# Editing an antibody against a Leptospiraceae UPF0102 protein

The starting design is an antibody Fv that sits across loops and adjoining strands of its target, UPF0102 protein KDK36_16660 from a Leptospiraceae bacterium. Every structure and outcome here comes from computation, not from laboratory measurement.

Target sequence, possibly a single domain: MSTTSAGKEGEVLAVQYLLQLGHSVLEQNFRNKTGEIDIISLKEGTIFFVEVKTWQKNFIHPLESFTNSKMNKMRNLAGYFFYKKNWKERDYLVSFCLIFINRGEVEFHKDLF

Starting design: VH: QVQLVQSGGGLVKPGGSLRLSCAASGFTLSDHAMSWIRQAPGKGLEWVSDIYGDAGPTEYADFVKGRLTISRDNVKNSMYLHMNSLRVEDTAVYYCARGGAFLQVWGQGTLVTVSA VL: EIVMTQSPGTLSLSPGETATLSCRASQMLDNYNLAWYQQRRGQAPRLLIYGASGRATDTPDRFRGSGSGTDFILTISRLEPEDFAVYYCQYKENDVLTFGQGTKLEIK

The predicted pose of the binder on its target:
């Protein structure tokens, strides 16, 4: 329960952070059989596919945990998102992102891959 | 600084031809969807054509019917509207713009006048 | 083919007042593809609102977009002299960009 609560608090903070930057939040916890994207947002013709991570004791920075498998899952989920919305990918720019909640501070890492 | 600078307009007789130019600076034009939009004197905005991505798929408004052709030169970082068989009804200010679903960056506009 | 009808055609107001501009679509729209543009006299249009309600960079907070489905509204509070311009709504679907015919906001 406590780790689930911390993860949900991290997502709330990430959404608030994106809203303060002028993003429209399109989806939260967008998933299919293969995985999940925590937040999908839109700002000025760019769609941001966001993974949210919260600081944990004895962990390596979450940027270093992005594997090729994770990146490929996020790309496939982005394609599925455009399909579900009946939107054409060529009408938008795309950014794959990490938001890291580091003990109350927010790090926003854009255009990871 | 992101900018679109247009040139190539002018006066032409019906049936004539003209090429409009749109030069991009501050960004790579082929990374974006690009549009031509026109506005007849005292009238509203009307979409003409789009060109997309590296491969350059194109789309045209129905009224164009092959008379106007969009193209791109990636080396010059420029987009063009090739205008043929011009009619008086084609008289307008022509804008180039960057964007897909939304047009974020606009050129200054180029006047094309078609008259006998 | 989607038709977008703006009303009123012309709206005459004074600085400090609130303008309400309407855009009506001939069929249900996806809100996230609806935009508003401002065109001042002698200038190119500029993006004002995207996704029905998102303000573009440098759009003042007195501009507010709202609505869904077939009915969309642009509200401009506390009108400034520079706000007296023509406003267009725009939608993109099936590779076609469609504009409304425009609403002219003029000083009374």
């Amino acid at each position: 329960m406590s780790t689930t609560s911390a993860g949900k608090e991290g997502e709330v903070l990430a959404v608030q952070y994106l809203l303060q930057l002028g993003h429209s939040v399109l989806e939260q916890n967008f998933r299919n059989k293969t995985g999940e994207i925590d937040i999908i947002s839109l700002k000025e013709g760019t769609i941001f596919f966001v993974e949210v991570k919260t600081w944990q004791k004895n962990f390596i920075h979450p940027l270093e945990s992005f594997t090729n498998s994770k990146m490929n899952k996020m790309r496939n989920l982005a394609g599925y998102f455009f399909y579900k919305k009946n939107w054409k990918e060529r009408d938008y720019l795309v950014s794959f992102c990490l938001i890291f909640i580091n003990r109350g501070e927010v790090e926003f890492h854009k255009d990871l891959f | 600084q992101v900018q679109l600078v247009q040139s190539g307009g002018g006066l032409v007789k019906p049936g004539g031809s003209l090429r409009l130019s749109c030069a991009a600076s501050g960004f790579t034009l082929s990374d974006h969807a690009m549009s031509w939009i026109r506005q007849a004197p005292g009238k509203g905005l009307e979409w003409v054509s789009d060109i997309y991505g590296d491969a350059g798929p194109t789309e045209y408004a129905d009224f164009v019917k092959g008379r106007l052709t969009i193209s791109r030169d990636n080396v010059k970082n420029s987009m063009y509207l090739h205008m043929n068989s011009l009619r008086v009804e084609d008289t307008a200010v022509y804008y180039c713009a960057r964007g897909g679903a939304f047009l974020q960056v606009w050129g200054q506009g180029t006047l094309v006048t078609v008259s006998a | 083919e989607i038709v977008m009808t703006q009303s009123p055609g012309t709206l005459s107001l004074s600085p400090g007042e609130t303008a309400t501009l309407s855009c009506r679509a001939s069929q249900m729209l996806d809100n996230y593809n609806l935009a508003w543009y401002q065109q001042r006299r002698g200038q190119a249009p500029r993006l004002l609102i995207y996704g029905a309600s998102g303000r573009a960079t440098d759009t003042p907070d007195r501009f507010r977009g709202s609505g869904s489905g077939t009915d969309f509204i642009l509200t401009i509070s506390r009108l400034e002299p520079e706000d007296f311009a023509v406003y267009y709504c725009q939608y993109k679907e099936n590779d076609v960009l469609t504009f409304g015919q425009g609403t002219k906001l003029e000083i009374k």

H: and L: mark the binder's heavy and light chains, and unprefixed residues belong to the target. Numbering is sequential along each chain and follows no antibody scheme.

On one side of the site, H:Glu59 and L:Asp95 form salt bridges with Arg90, L:Lys92 pairs with Asp91, and H:Ala101 hydrogen-bonds to Asp91 backbone to backbone. Nearby, CDR-L1 meets Trp87 and Tyr92. On the other side, L:Tyr50 lies along Leu42, Lys43 and Glu44, while L:Thr57 hydrogen-bonds to Glu44.

Each step edits the incumbent, the best design so far, and is compared with it.

## Step 1: H:D31P + H:D54R + L:N33L

Would these edits likely compromise the binder's hold on the target?

Result: Unlikely; the predicted hold tightens, and all three carry forward. In CDR-L1, L:Asn33 hydrogen-bonds to Tyr92, whereas L:Leu33 rests against Trp87. H:Pro31 only grazes Leu93, like the aspartate before it, and H:54 has no lasting contact in either form. H:Phe102 leaves Gly45, and H:Gln104 loses its bond to the Glu44 backbone. Leucine against an aromatic ring is a plausible gain, but the credit cannot be divided.

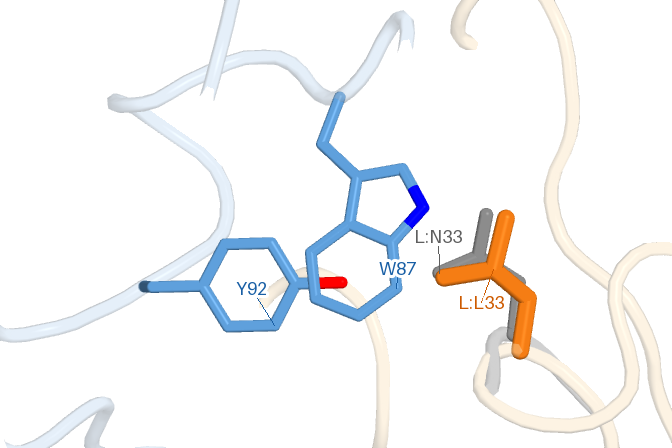
L:N33L beside Trp87 and Tyr92, with the old side chain gray, the new one orange and target residues blue. Dashes in these pictures mark polar contacts in a single prediction; the description keeps to bonds found in a majority of the models.

## Step 2: L:D95Y

How does this edit alter the way the binder recognises the target?

Result: Predicted recognition worsens sharply, so the incumbent stays. L:Asp95, in CDR-L3, forms salt bridges with Lys88 and Arg90. With tyrosine there, the binder cannot be placed reliably. A bulky, neutral ring is probably a poor substitute for a carboxylate beside these positive charges.

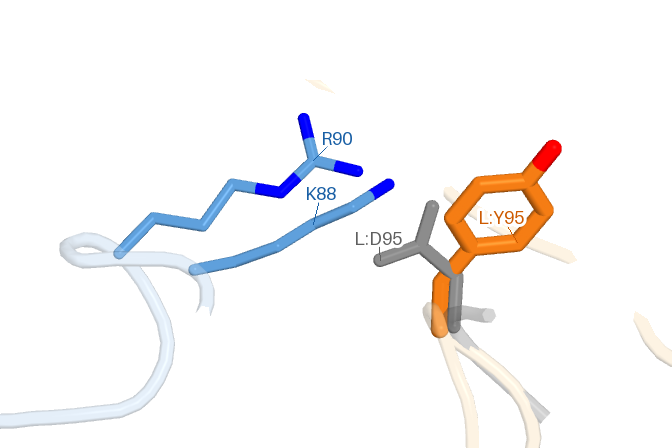
L:D95Y near Lys88 and Arg90, with the variant laid onto the earlier pose.

## Step 3: H:Y52F + H:P57D + L:L33N

Suppose these edits were present. Would the binder become a poorer one?

Result: Yes, it is predicted to be poorer, and the edits are dropped. In CDR-H2, H:Phe52 leans on Arg90 as tyrosine does, and H:Asp57 turns proline's faint touch with Arg90 into a salt bridge. L:Asn33 trades the Trp87 contact for its old bond to Tyr92. Losing the leucine may be the cost, though that is not isolated. A new salt bridge does not guarantee a better design.

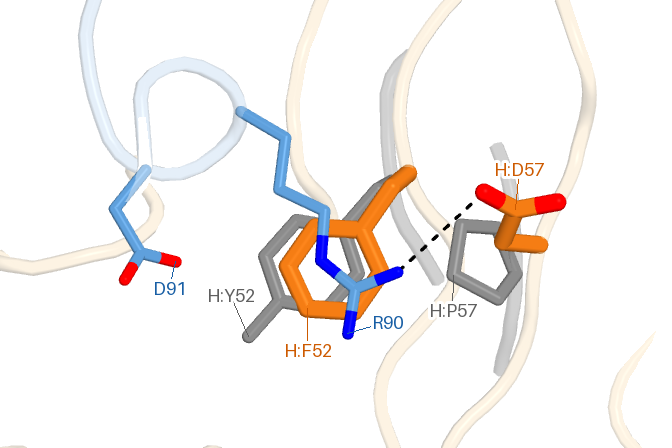
H:Y52F + H:P57D beside Arg90 and Asp91.

## Step 4: L:V96P

Is this edit likely to loosen the binder's hold?

Result: No, the modelled hold tightens, and L:Pro96 joins the incumbent. Neither valine nor proline makes steady contact with the target from this CDR-L3 position. H:Phe102 gains contact with Glu44, while L:Asp95 lets go of Lys88. Proline restricts the backbone and may favor a useful loop shape, but the contacts alone do not explain the gain.

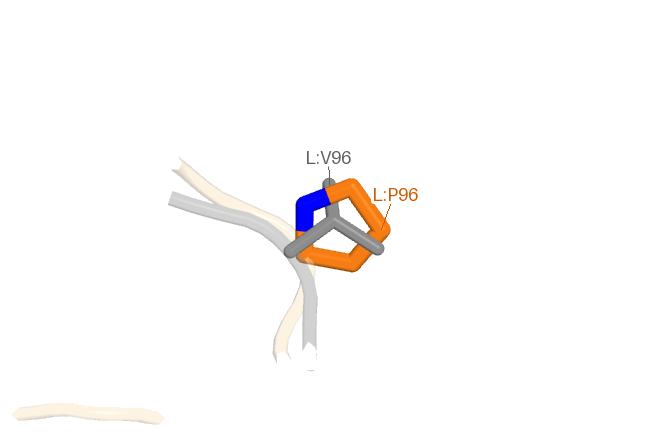
L:V96P, with no target residue close enough to be drawn.

## Step 5: H:Y52L + H:G100A + L:L33N

What do these edits do to recognition of the target?

Result: Predicted recognition becomes much worse, and the incumbent stays. In the incumbent, H:Tyr52 lies against Arg90 and hydrogen-bonds to Asp91, H:Gly100 in CDR-H3 skims Asp91, and L:Leu33 meets Trp87. The variant has no dependable pose. Removing the ring, enlarging the glycine and losing the leucine could each contribute.

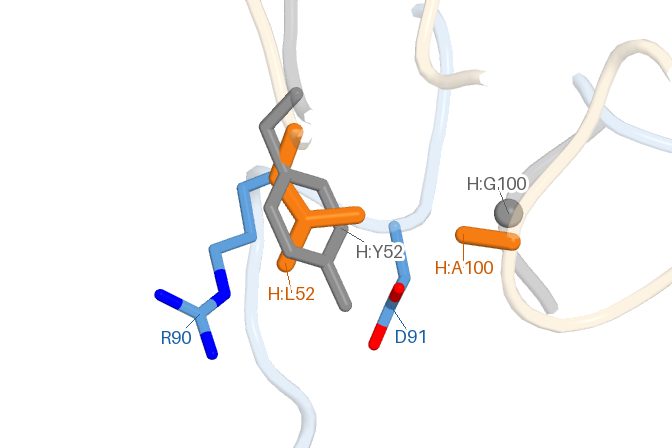
H:Y52L + H:G100A near Arg90 and Asp91, with the variant laid onto the earlier pose.

## Step 6: H:Y52N + H:G100Y + L:Y50G

With these edits in place, would the binder be poorer?

Result: Yes, far poorer in the prediction, which finds no convincing placement; none is kept. The edits remove the H:Tyr52 ring from Arg90 and put a large side chain at H:100, near Asp91. They also strip away framework residue L:Tyr50, which covers Leu42 to Glu44 and bonds to the Gly22 backbone. With both sides of the site disturbed, no single edit can be blamed.

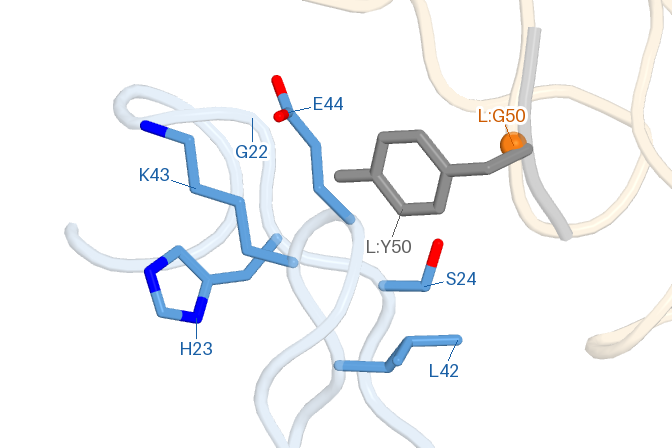
L:Y50G near Gly22 to Ser24 and Leu42 to Glu44, with the variant laid onto the earlier pose.

## Step 7: L:N94G

Would this edit likely compromise the hold?

Result: Unlikely; the predicted hold stays about the same, and the incumbent keeps its asparagine. L:Asn94, in CDR-L3, rests against Lys88, while glycine only brushes Lys88 and Asp91. This side-chain contact appears to contribute little.

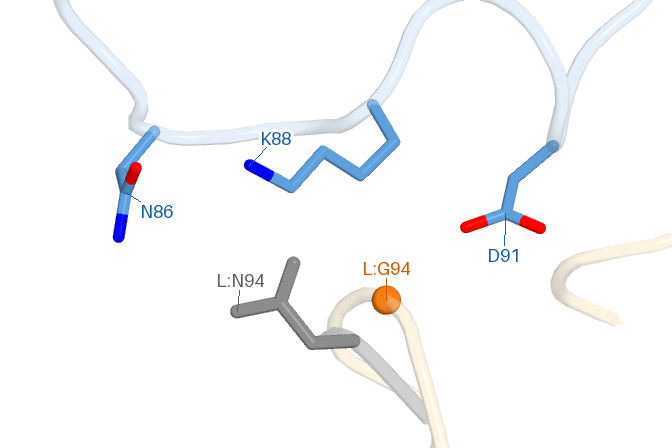
L:N94G beside Asn86, Lys88 and Asp91.

## Step 8: H:A101M

How does this edit change recognition?

Result: Recognition is predicted to worsen, so H:Ala101 stays. Methionine preserves this CDR-H3 residue's backbone bond to Asp91 and its contact with Tyr92. It also presses against Asp91, while L:Lys92 loses its close packing there. The longer, nonpolar side chain may be crowding a spot better served by the lysine.

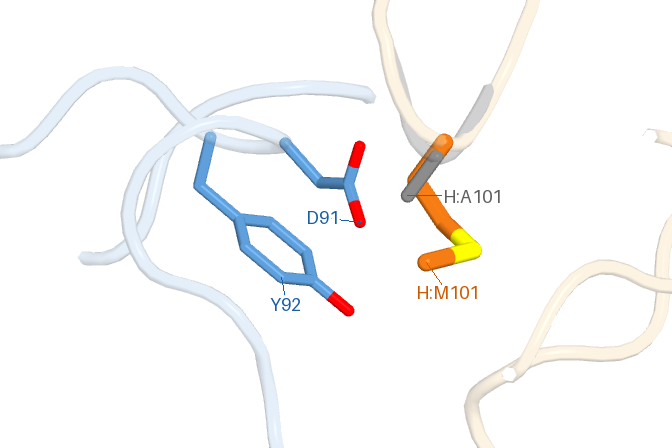
H:A101M beside Asp91 and Tyr92.

## Step 9: L:Y50K

Suppose this edit were made. Would it leave a poorer binder?

Result: Yes, a much poorer one by prediction, and the edit is discarded. L:Tyr50 offers a flat face to Leu42, Lys43 and Glu44 and a hydrogen bond to the Gly22 backbone. With lysine, no trustworthy pose emerges. A flexible, charged chain probably cannot replace the ring, even with acidic Glu44 nearby.

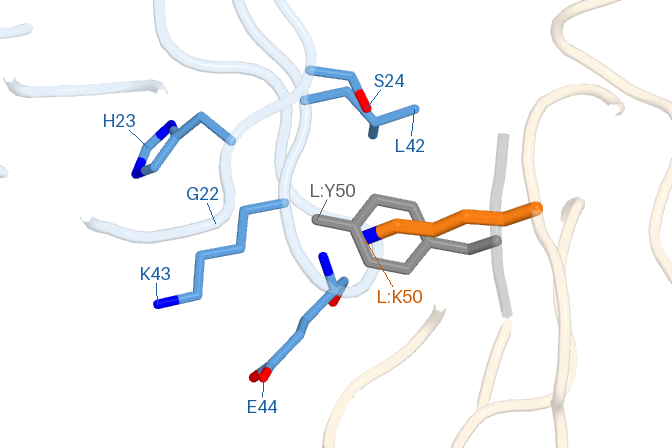
L:Y50K near Gly22 to Ser24 and Leu42 to Glu44.

## Step 10: H:G99A + H:G100D + L:L33K

Are these edits likely to weaken the hold?

Result: Yes, the predicted hold weakens greatly, and the incumbent stays. Both CDR-H3 glycines sit at the edge of Asp91 in the incumbent, but the variant adopts a different pose. H:Ala99 has no lasting contact, H:Asp100 meets Leu26, and L:Lys33 only skims Gln28 and Asn29, with the Trp87 contact gone. An acid near Asp91 or a charge against Trp87 could each disfavor the original arrangement.

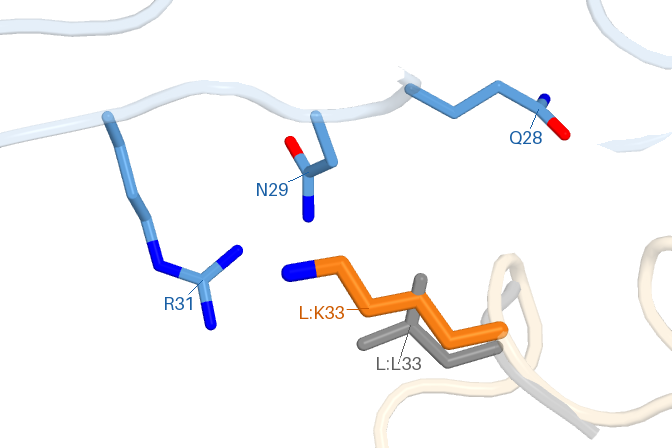
L:L33K near Gln28, Asn29 and Arg31, with the old binder laid onto the new pose.

## Step 11: L:L33M

How does recognition respond to this edit?

Result: Predicted recognition falls steeply, so L:Leu33 stays. Methionine touches Trp87 just as leucine does, and the contacts do not account for the drop. Leucine's branched shape may fit better, which would mean that hydrophobicity alone is not enough.

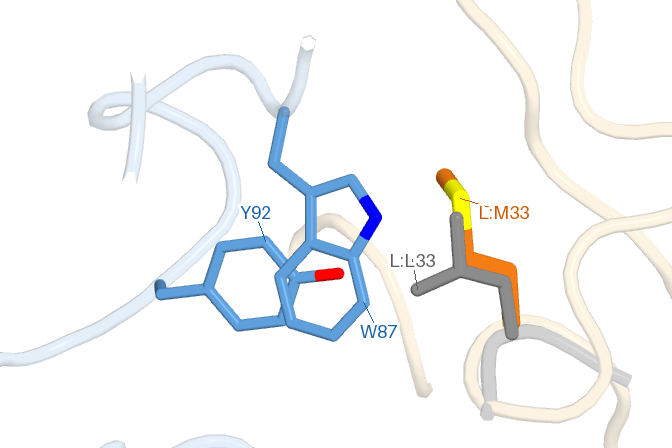
L:L33M beside Trp87 and Tyr92.

## Step 12: L:Y50H

Would a binder carrying this edit be a poorer one?

Result: No, it is predicted to be better, and L:His50 joins the incumbent. Histidine keeps tyrosine's contacts with Leu42 to Glu44 and its bond to the Gly22 backbone, then adds bonds to the backbones of Leu42 and Glu44. L:Leu47 now touches Glu44, H:Phe102 regains Gly45, and H:Gln104 bonds to the Glu44 backbone again. A smaller ring with polar nitrogens seems to let this loop settle closer.

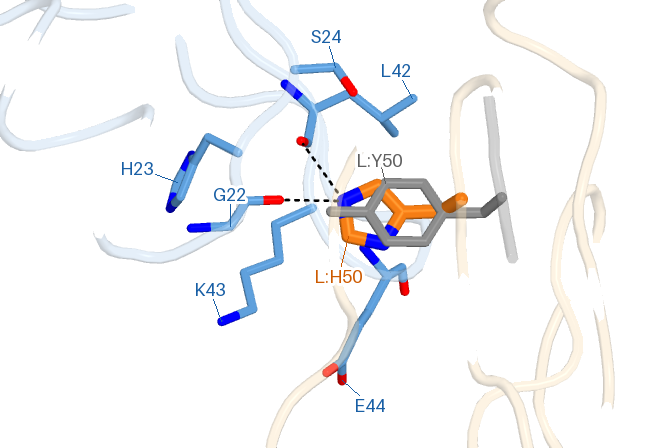
L:Y50H beside Gly22 to Ser24 and Leu42 to Glu44.

## Step 13: H:G100A + L:H50Y + L:N94D

Would these edits likely compromise the binder's hold?

Result: Yes, severely in the prediction, and none is kept. H:Ala100 presses on Asp91, which glycine only grazes. L:Tyr50 lacks histidine's bonds to Leu42 and Glu44, and L:Asp94 touches Lys88 much as asparagine does. The pose shifts, H:Ala101 loses its backbone bond to Asp91, and H:Phe102 leaves Glu44 and Gly45. Undoing the histidine probably costs something, and the added methyl group may also displace CDR-H3.

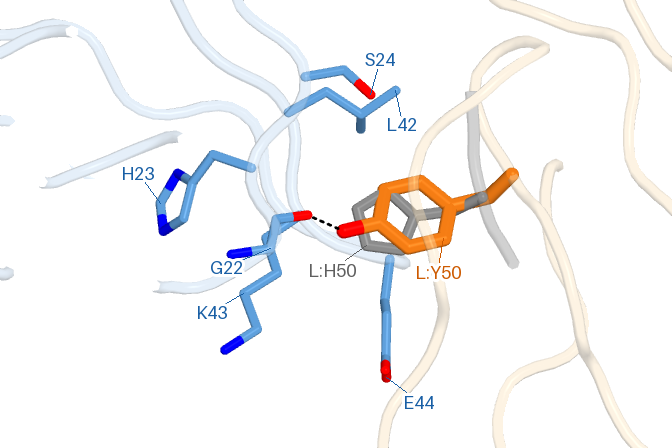
L:H50Y beside Gly22 to Ser24 and Leu42 to Glu44.

## Step 14: H:H32Q

How does this edit alter recognition of the target?

Result: Predicted recognition is essentially unchanged, so the incumbent stays. H:His32, in CDR-H1, lies against Leu93, which glutamine scarcely reaches. H:Phe102 also loses contact with Glu44. Neither contact appears critical.

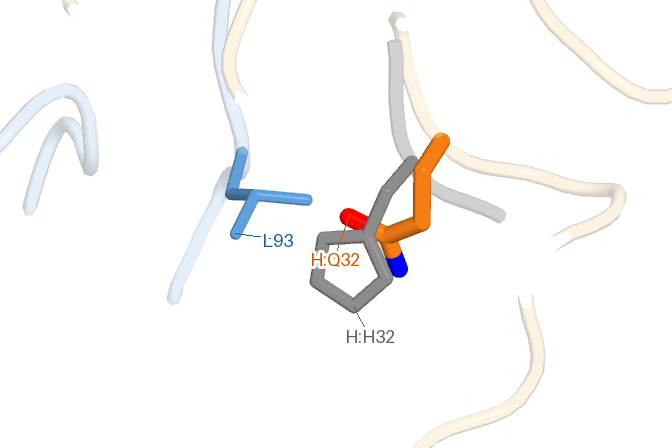
H:H32Q beside Leu93.

## Step 15: H:Y52F

Suppose this edit were present alone. Would the binder be poorer?

Result: No, it is predicted to be about as good, and H:Tyr52 is retained. Phenylalanine keeps the ring against Arg90 but lacks the hydroxyl that bonds to Asp91, so that bond seems dispensable. This suggests that the loss in step 3 comes from the other edits, although the background differs.

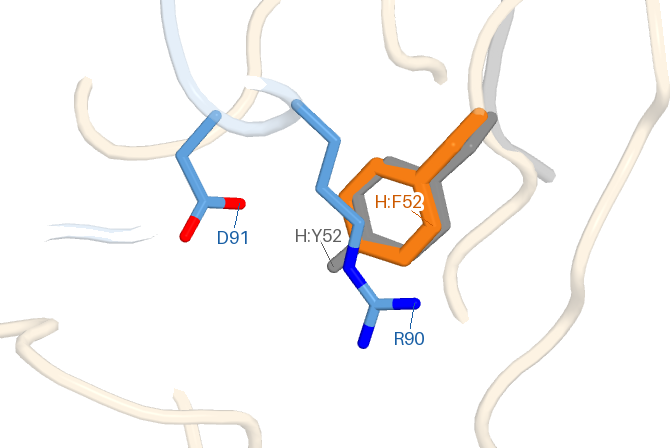
H:Y52F beside Arg90 and Asp91.

## Step 16: L:R55S

Is this edit likely to compromise the hold?

Result: Unlikely; the computed hold barely changes, and the incumbent stays. L:Arg55, in CDR-L2, bonds to Gly22 backbone to backbone, which serine can do equally well. Serine adds a backbone hydrogen bond to Lys43, while L:His50 loses its contacts with Leu42. The changes may offset one another.

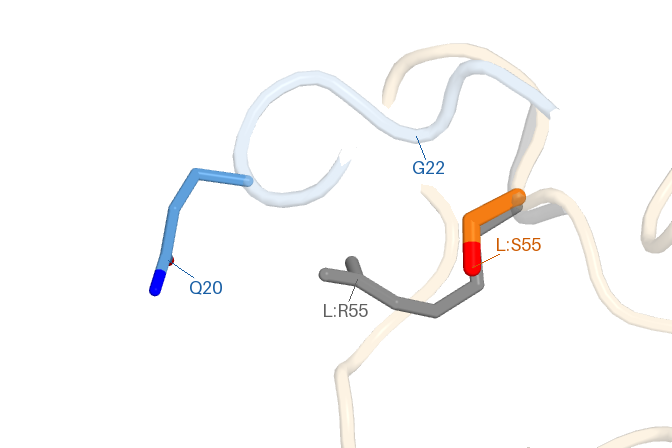
L:R55S beside Gln20 and Gly22.

## What this target wants from a binder

The best design is the one from step 12, carrying H:D31P + H:D54R + L:N33L + L:Y50H + L:V96P. It is predicted to bind far better than the start, with a confidently modelled interface.

Final design: VH: QVQLVQSGGGLVKPGGSLRLSCAASGFTLSPHAMSWIRQAPGKGLEWVSDIYGRAGPTEYADFVKGRLTISRDNVKNSMYLHMNSLRVEDTAVYYCARGGAFLQVWGQGTLVTVSA VL: EIVMTQSPGTLSLSPGETATLSCRASQMLDNYLLAWYQQRRGQAPRLLIHGASGRATDTPDRFRGSGSGTDFILTISRLEPEDFAVYYCQYKENDPLTFGQGTKLEIK

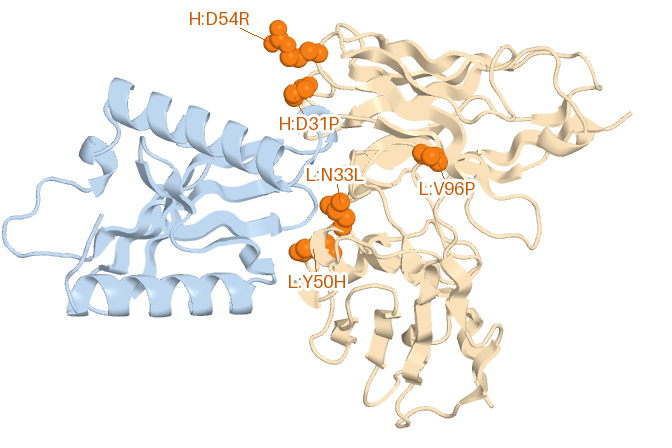
The final complex, with the target pale blue, the binder pale orange and side chains that differ from the start as orange spheres.

Along Gly22 and Leu42 to Glu44, the predictions favor a ring at L:50 that can also hydrogen-bond to the target's backbone. Histidine does better than tyrosine, and lysine does far worse. Against Trp87 and Tyr92, they favor leucine at L:33, where even methionine is costly.

Around Arg90 and Asp91, they favor complementary charges, especially L:Asp95. H:Glu59 and L:Lys92 supply further salt bridges, though neither is tested. Either tyrosine or phenylalanine serves at H:52, and proline at L:96 helps without steady contact of its own.

The predictions also favor small residues in CDR-H3 beside Asp91. Alanine beats methionine at H:101, and every variant that replaces H:Gly100 fares much worse, although always alongside other edits. H:32, L:55 and L:94 tolerate the substitutions tried. The changes to avoid are added bulk beside Asp91, loss of the acid facing Arg90 at L:95, and long, flexible side chains at L:33 or L:50.